# Mutating a nanobody against a 4'-phosphopantetheinyl transferase domain-containing protein

Target sequence: MEQWLELPSEAITFISAPGLAPRLMIDGLPEPGFSISHEAGFSLAAVNLNGALGVDLMQVQPVPDWQVVARDYLGPDVGARLRDVSETMRPVAFARAWCEREAFLKLHGRELGEWIEVGQLEGVGIEVELGTNMVGVVALKWPRCVALSRQVSSDSVIAFQ

Starting nanobody: EVQLVESGGGLVQPGGSLRLSCAASGFAFSMYEMSWVRQAPGKGLEWVAVIYYDGSRKDYVDSVKGRFTISRDNAKKSLYLQMNSLRAEDTAVYYCARLSIILGPGPGPWGGVRGQGTLVTVSS

The two are predicted to dock like this:
Amino acid sequence: MEQWLELPSEAITFISAPGLAPRLMIDGLPEPGFSISHEAGFSLAAVNLNGALGVDLMQVQPVPDWQVVARDYLGPDVGARLRDVSETMRPVAFARAWCEREAFLKLHGRELGEWIEVGQLEGVGIEVELGTNMVGVVALKWPRCVALSRQVSSDSVIAFQ
Amino acid sequence: EVQLVESGGGLVQPGGSLRLSCAASGFAFSMYEMSWVRQAPGKGLEWVAVIYYDGSRKDYVDSVKGRFTISRDNAKKSLYLQMNSLRAEDTAVYYCARLSIILGPGPGPWGGVRGQGTLVTVSS
């Protein structure tokens, strides 16, 4: 983070507490948007100097009850689209849809739960090309930023400016 | 193999209209955000429009709002850009893109996976 943002490490402060979203502080700047997700030994973190964001990371797995889960958490339109996707592609498609919902909730400071509220949320989900059996999504209100990124083994970091 | 093939570009006078098409294959098209990006001569890549995977939301760069309409047909795995009231500054190569972030040093994410492009020339 600090090296390719050309900042010394002491200029960056990470704040974490149980039950609270983690925060990142950079000396001399307004508080950036910050989000991090961990899954199956992988991590995805992102910072946005221009506003809020959310990230989520999910391992691709078969989901035998995907219809019920999609109905309850993803909405009827996403459920219908998952039905139209081939059985072979459905686990990836489900992980993508789930990650997008979670990333949108984080972008808007919302808890996982009611579908109706998610369906009204502004923003766009951007898939991160991870090259693994993992799906990652970054949610932003607007993708006008220049992105810088780095991957070290299973850890990925993205900065939006 | 992921493929995106753009078509529909050409020469048009200011105030004219064009409809760009993009044929997608090799991925679950209906599950991905899609975008149009453009590159004017001697300039960098500029995103133009984005559409959600289900078509429920769309957004545009300010300079094209009210003139351009992005749409998709998930059954046909196709993305479209209707361009009306074209201006000289719209002259560019237009690319269809799967909206994604490619990790590593390089340009921003808006044109991660994209096709070869189609040229639009607006000449007075």

The site on the target, a 4'-phosphopantetheinyl transferase domain-containing protein, spanned a helical surface (D77 to F104), a strand (G123 to V128), a loop (W142 to V146) and neighboring strand residues. All structures and mutational effects below came from computation, not from experiment. Numbering is sequential along each chain rather than by an antibody scheme. Each round mutated the best nanobody so far, called the reference.

## Round 1: D54→W

In the nanobody's CDR2, D54 lay near the like charge of target D77. The mutation was predicted to be beneficial, and the variant became the reference. W54 rested against target V78, so the gain probably came from replacing repulsion with nonpolar contact, even though nanobody Y32 lost its hold on target E127.

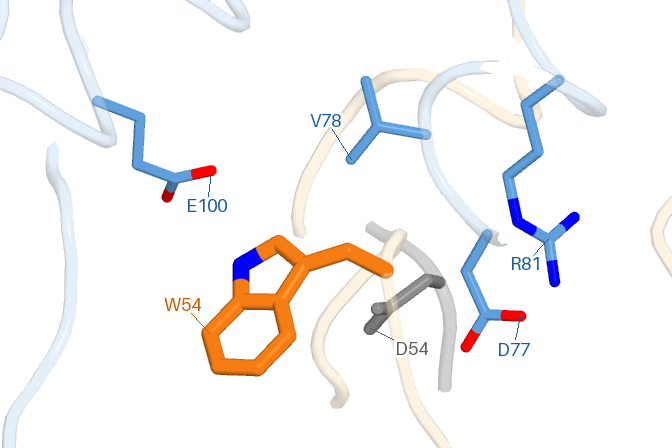
D54→W with target D77, V78, R81 and E100, showing the old side chain in gray, the new in orange and target residues in blue. These views use one predicted model apiece and draw its polar contacts as dashes; the text goes by what most predictions agree on, which may be fewer bonds.

## Round 2: Y52→W + S100→R + L103→D

Y52 in CDR2 hydrogen-bonded to the backbone of target G123. In CDR3, S100 hydrogen-bonded to target E129, and L103 lay against target V128, Q151, S156 and I158. The combination underperformed in silico and was dropped.

W52 shifted to target F104 and E122, and R100 formed a salt bridge with target E129. D103 traded the leucine's packing for a hydrogen bond to the backbone of target Q151. A charge probably suited this partly hydrophobic patch poorly, but no mutation was tested alone.

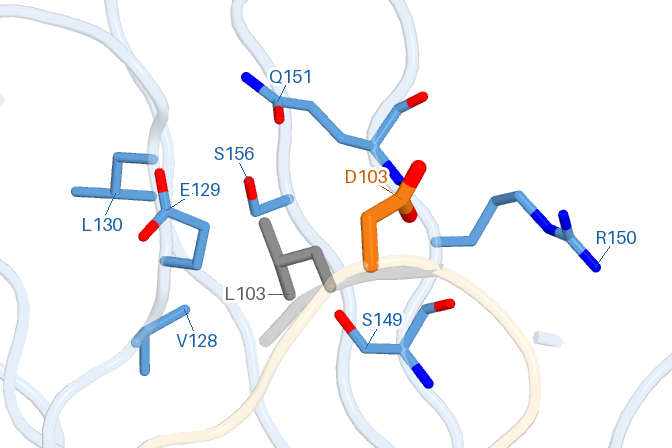
L103→D with target residues including V128, Q151 and S156.

## Round 3: D59→V + S100→Y + I102→T

D59 in CDR2 only grazed target G123. In CDR3, S100 contacted target E127 and E129, and I102 leaned on the latter. Predicted affinity rose sharply, and all three mutations entered the reference.

V59 met target V124 and W142, while framework W47 gained contact with target W142, R144 and C145. Y100 lay against both target glutamates without serine's hydrogen bond, and T102 made only faint contact. Valine plausibly suited its nonpolar neighbors better than aspartate had, although this round could not apportion the credit.

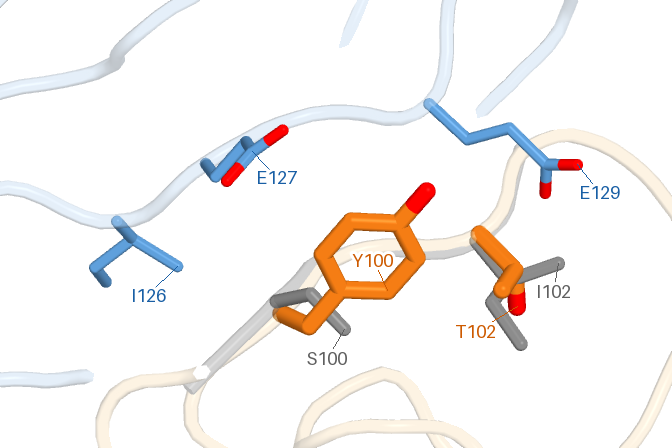
S100→Y + I102→T with target I126, E127 and E129.

## Round 4: Y53→Q

The CDR2 residue Y53 rested against target R81. The variant outperformed the reference in silico and replaced it. Both Q53 and the backbone of nanobody S30 now hydrogen-bonded to that arginine, while nanobody M31 and W54 reached target A93 and D77, respectively. A slimmer, polar side chain may have let the loops settle against the helical surface.

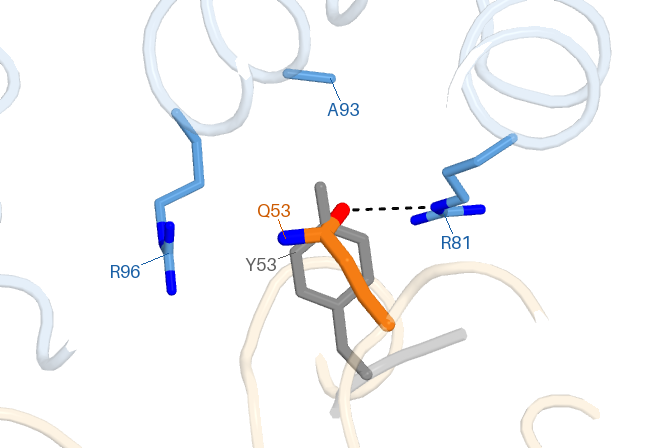
Y53→Q with target R81, A93 and R96.

## Round 5: M31→Q

In CDR1, M31 contacted target M89 and A93. The result was a predicted loss, so methionine stayed. Q31 merely brushed target M89, and nanobody W54 lost part of its packing. Although similar in length, the polar amide was probably a poorer partner for these nonpolar residues.

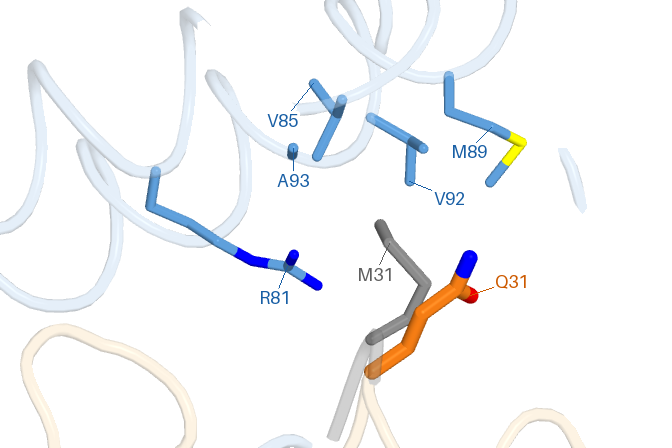
M31→Q with target R81, V85, M89, V92 and A93.

## Round 6: I101→A

I101 in CDR3 sat among target I126, V128, V146, I158 and F160, and its backbone paired with that of target E127 and E129. The mutation was predicted to be strongly deleterious and was rejected. A101 kept the backbone hydrogen bonds but lost the packing, which suggested that backbone pairing could not compensate for an unfilled hydrophobic pocket.

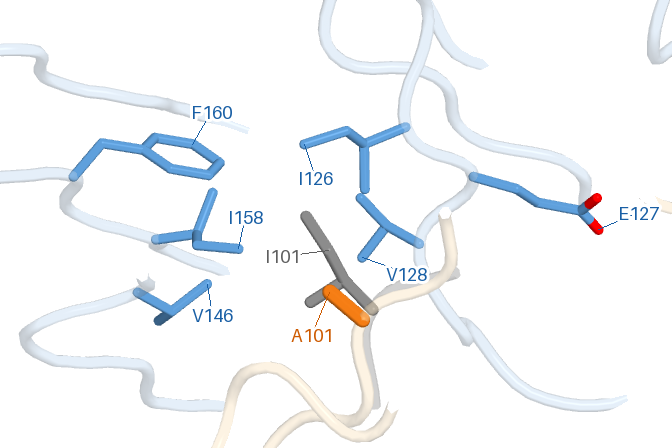
I101→A with target I126, E127, V128, V146, I158 and F160.

## Round 7: E33→T

E33 in CDR1 formed a salt bridge with target R96 but also lay near the like charge of target E127. Predicted affinity fell, and the reference stood. T33 found no stable partner, and the hydrogen bonds from nanobody S30 and Q53 to target R81 disappeared. The salt bridge was apparently worth more than relief from repulsion.

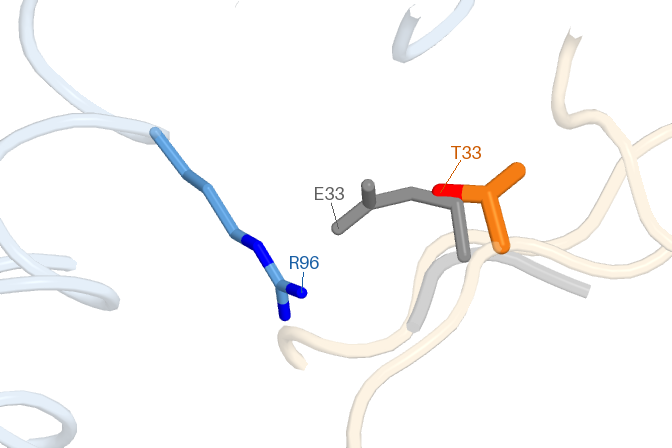
E33→T with target R96.

## Round 8: W54→N

By now, W54 in CDR2 touched target D77, V78, R81, R96, A97 and E100. A large predicted loss followed, and tryptophan was retained. N54 made only glancing contact with target R81. Since asparagine is uncharged, the benefit of tryptophan probably went beyond removing aspartate's charge and depended on its broad ring.

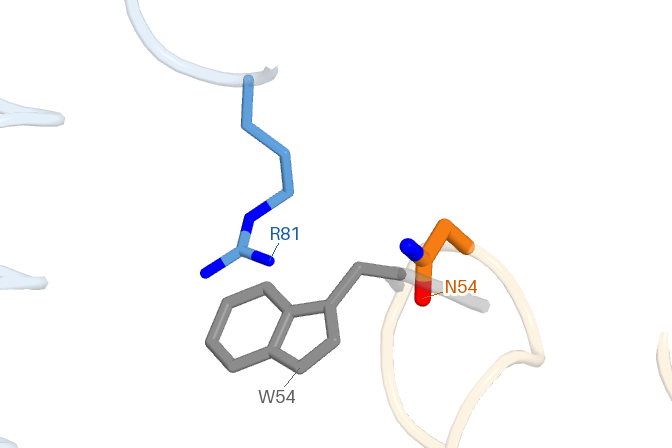
W54→N with target R81, the old binder superimposed on the new pose.

## Round 9: A28→P + W54→D + Y100→S

A28 in CDR1 had no stable contact, W54 covered the target's helical surface, and Y100 lay against target E127 and E129. This variant underperformed by a wide margin in silico and was discarded.

P28 reached target V85 and M89, and S100 regained its hydrogen bond to target E129. However, D54 again faced target D77, and nanobody E33 lost its salt bridge. Rounds 1 and 8 made the missing tryptophan a likely contributor, though the other mutations' effects remained unresolved.

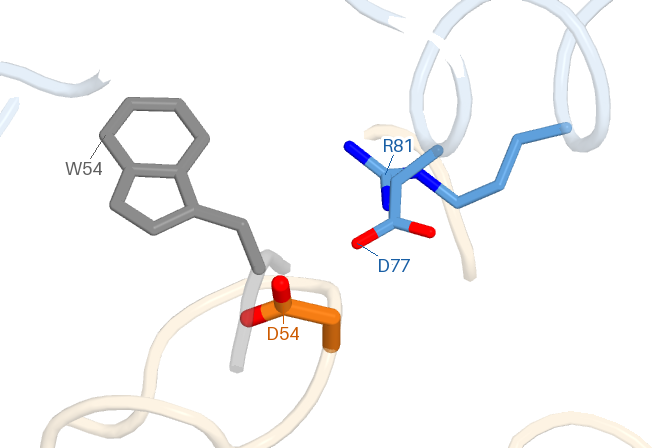
W54→D with target D77 and R81, the old binder superimposed on the new pose.

## Round 10: T102→I

T102 in CDR3 only skimmed target E129 and S149. Restoring the original isoleucine was predicted to be deleterious, so threonine remained. I102 regained contact with target E129, but the hydrogen bonds from nanobody S30 and Q53 to target R81 were lost. This suggested that threonine had contributed in round 3, although its local contacts did not explain why.

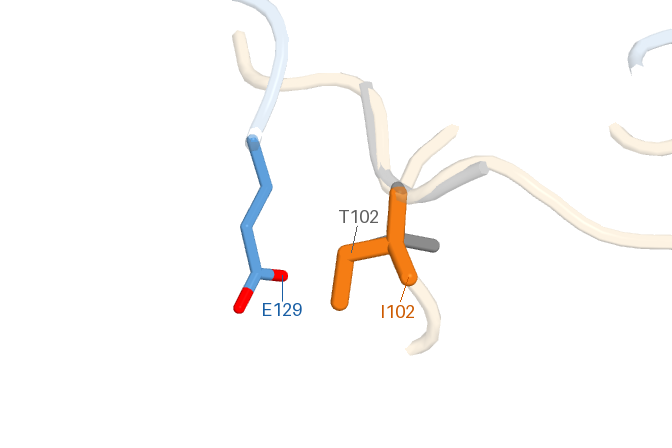
T102→I with target E129.

## Round 11: V50→M

V50 in CDR2 sat against target V124. Predicted affinity fell steeply, and valine was kept. M50 touched the same residue, but nanobody S30 and M31 lost contacts with target R81 and M89, respectively. The longer side chain may have crowded the interface and displaced CDR1.

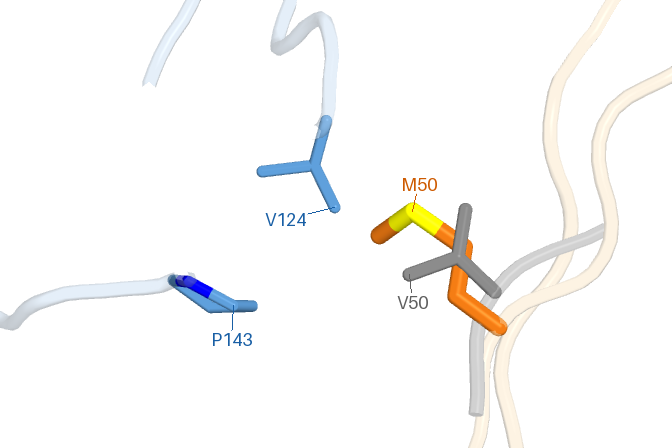
V50→M with target V124 and P143.

## Round 12: S56→R

S56 in CDR2 made marginal contact with target D77. The variant underperformed in silico and was set aside. Despite its opposite charge, R56 formed no salt bridge with that aspartate. Nanobody R57 gained a hydrogen bond to the backbone of target L121, but nanobody W54 lost contact with target D77 and E100, perhaps the greater cost.

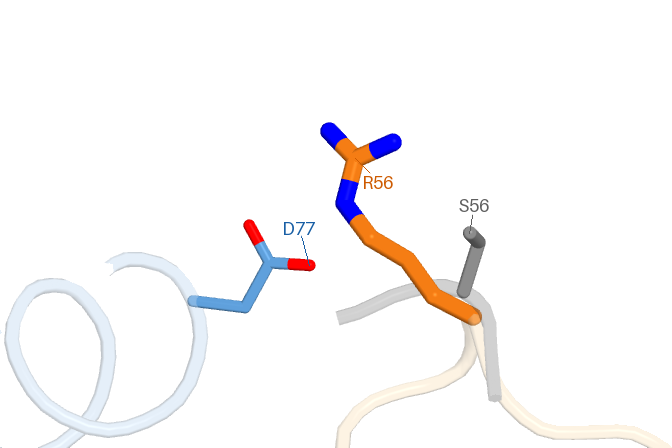
S56→R with target D77.

## Round 13: G55→E

G55 in CDR2 lay just within reach of target D77. The mutation was predicted to be about neutral and was not carried forward. E55 gained contact with target V78 but approached the like charge of target E100, and nanobody Q53 lost its hydrogen bond. These effects may have roughly canceled.

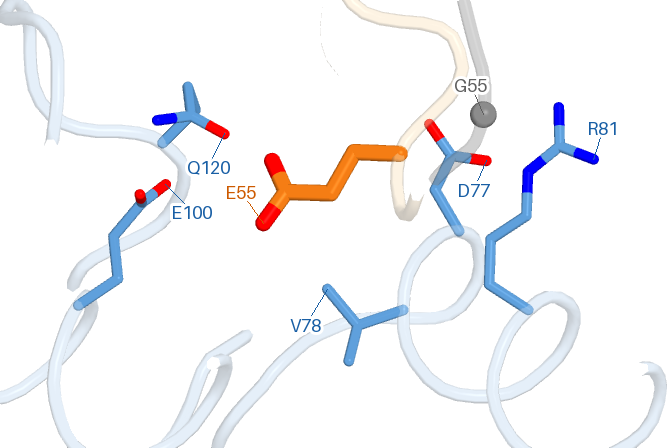
G55→E with target D77, V78, R81, E100 and Q120.

## Round 14: Y52→N + G55→N + L99→I

In the reference, Y52 hydrogen-bonded to target E100 and the backbone of target G125, while G55 grazed target D77. L99 in CDR3 contacted target V124, I126 and P143. Together the mutations produced a large predicted loss, and none was kept.

N52 only brushed target G119, N55 had no stable partner, and I99 retained only target I126. Lost hydrogen bonds and reduced hydrophobic packing were both plausible causes, but could not be separated.

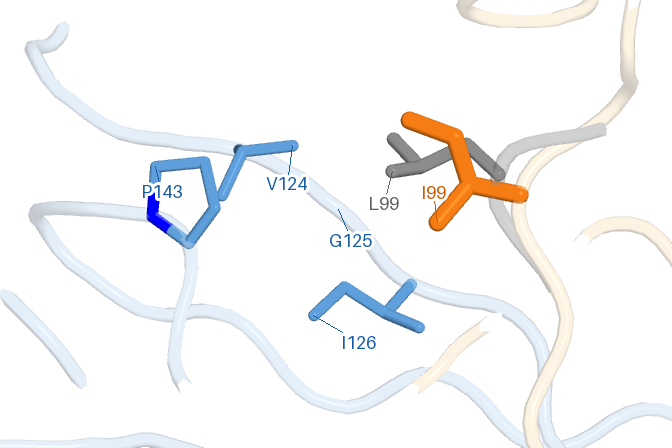
L99→I with target V124, G125, I126 and P143.

## Round 15: R57→L

R57 in CDR2 hydrogen-bonded to the backbone of target G123. Predicted affinity fell sharply, leaving the reference unchanged. L57 scarcely reached target Q120, and nanobody S30 and M31 lost their contacts with the helical surface. Leucine's side chain cannot donate a hydrogen bond, and losing this one may have shifted the whole nanobody.

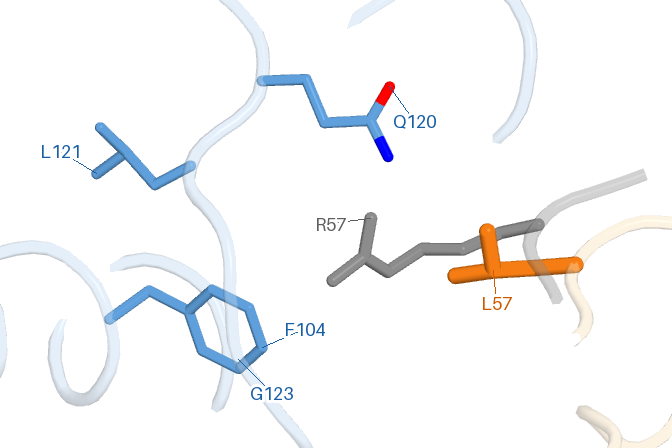
R57→L with target F104, Q120, L121 and G123.

## The final design and what the target favored

The best design was the reference from round 4, carrying Y53→Q + D54→W + D59→V + S100→Y + I102→T. It far outperformed the starting nanobody in silico, and its modelled interface was confident, although real binding remained untested.

Final nanobody: EVQLVESGGGLVQPGGSLRLSCAASGFAFSMYEMSWVRQAPGKGLEWVAVIYQWGSRKVYVDSVKGRFTISRDNAKKSLYLQMNSLRAEDTAVYYCARLYITLGPGPGPWGGVRGQGTLVTVSS

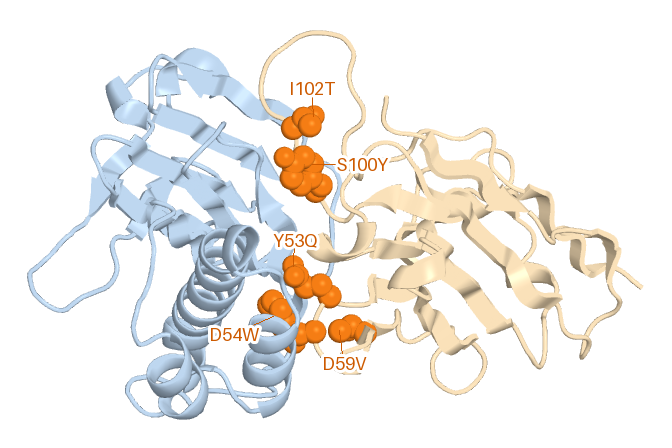
The final complex, with the target in pale blue, the nanobody in pale orange and side chains differing from the start as orange spheres.

The predictions favored two anchors on the nanobody: a broad aromatic ring at 54 against the target's helical surface, and a hydrophobic side chain at 101 large enough to fill the pocket around target I126 and F160. They also strongly preferred compact valine at 50 and hydrogen-bonding arginine at 57. Further support came from nonpolar M31, acidic E33 facing target R96, polar Q53 facing target R81, and threonine over isoleucine at 102. Nanobody Y52, V59, L99, Y100 and L103 belonged to the favored interface but were varied only in combinations.

The predictions argued against shrinking either anchor, placing aspartate at 54 near target D77, lengthening the side chain at 50, putting an amide at 31 or giving up the polar contacts at 33 and 57. They also disfavored arginine at 56, where a nearby opposite charge did not yield a salt bridge.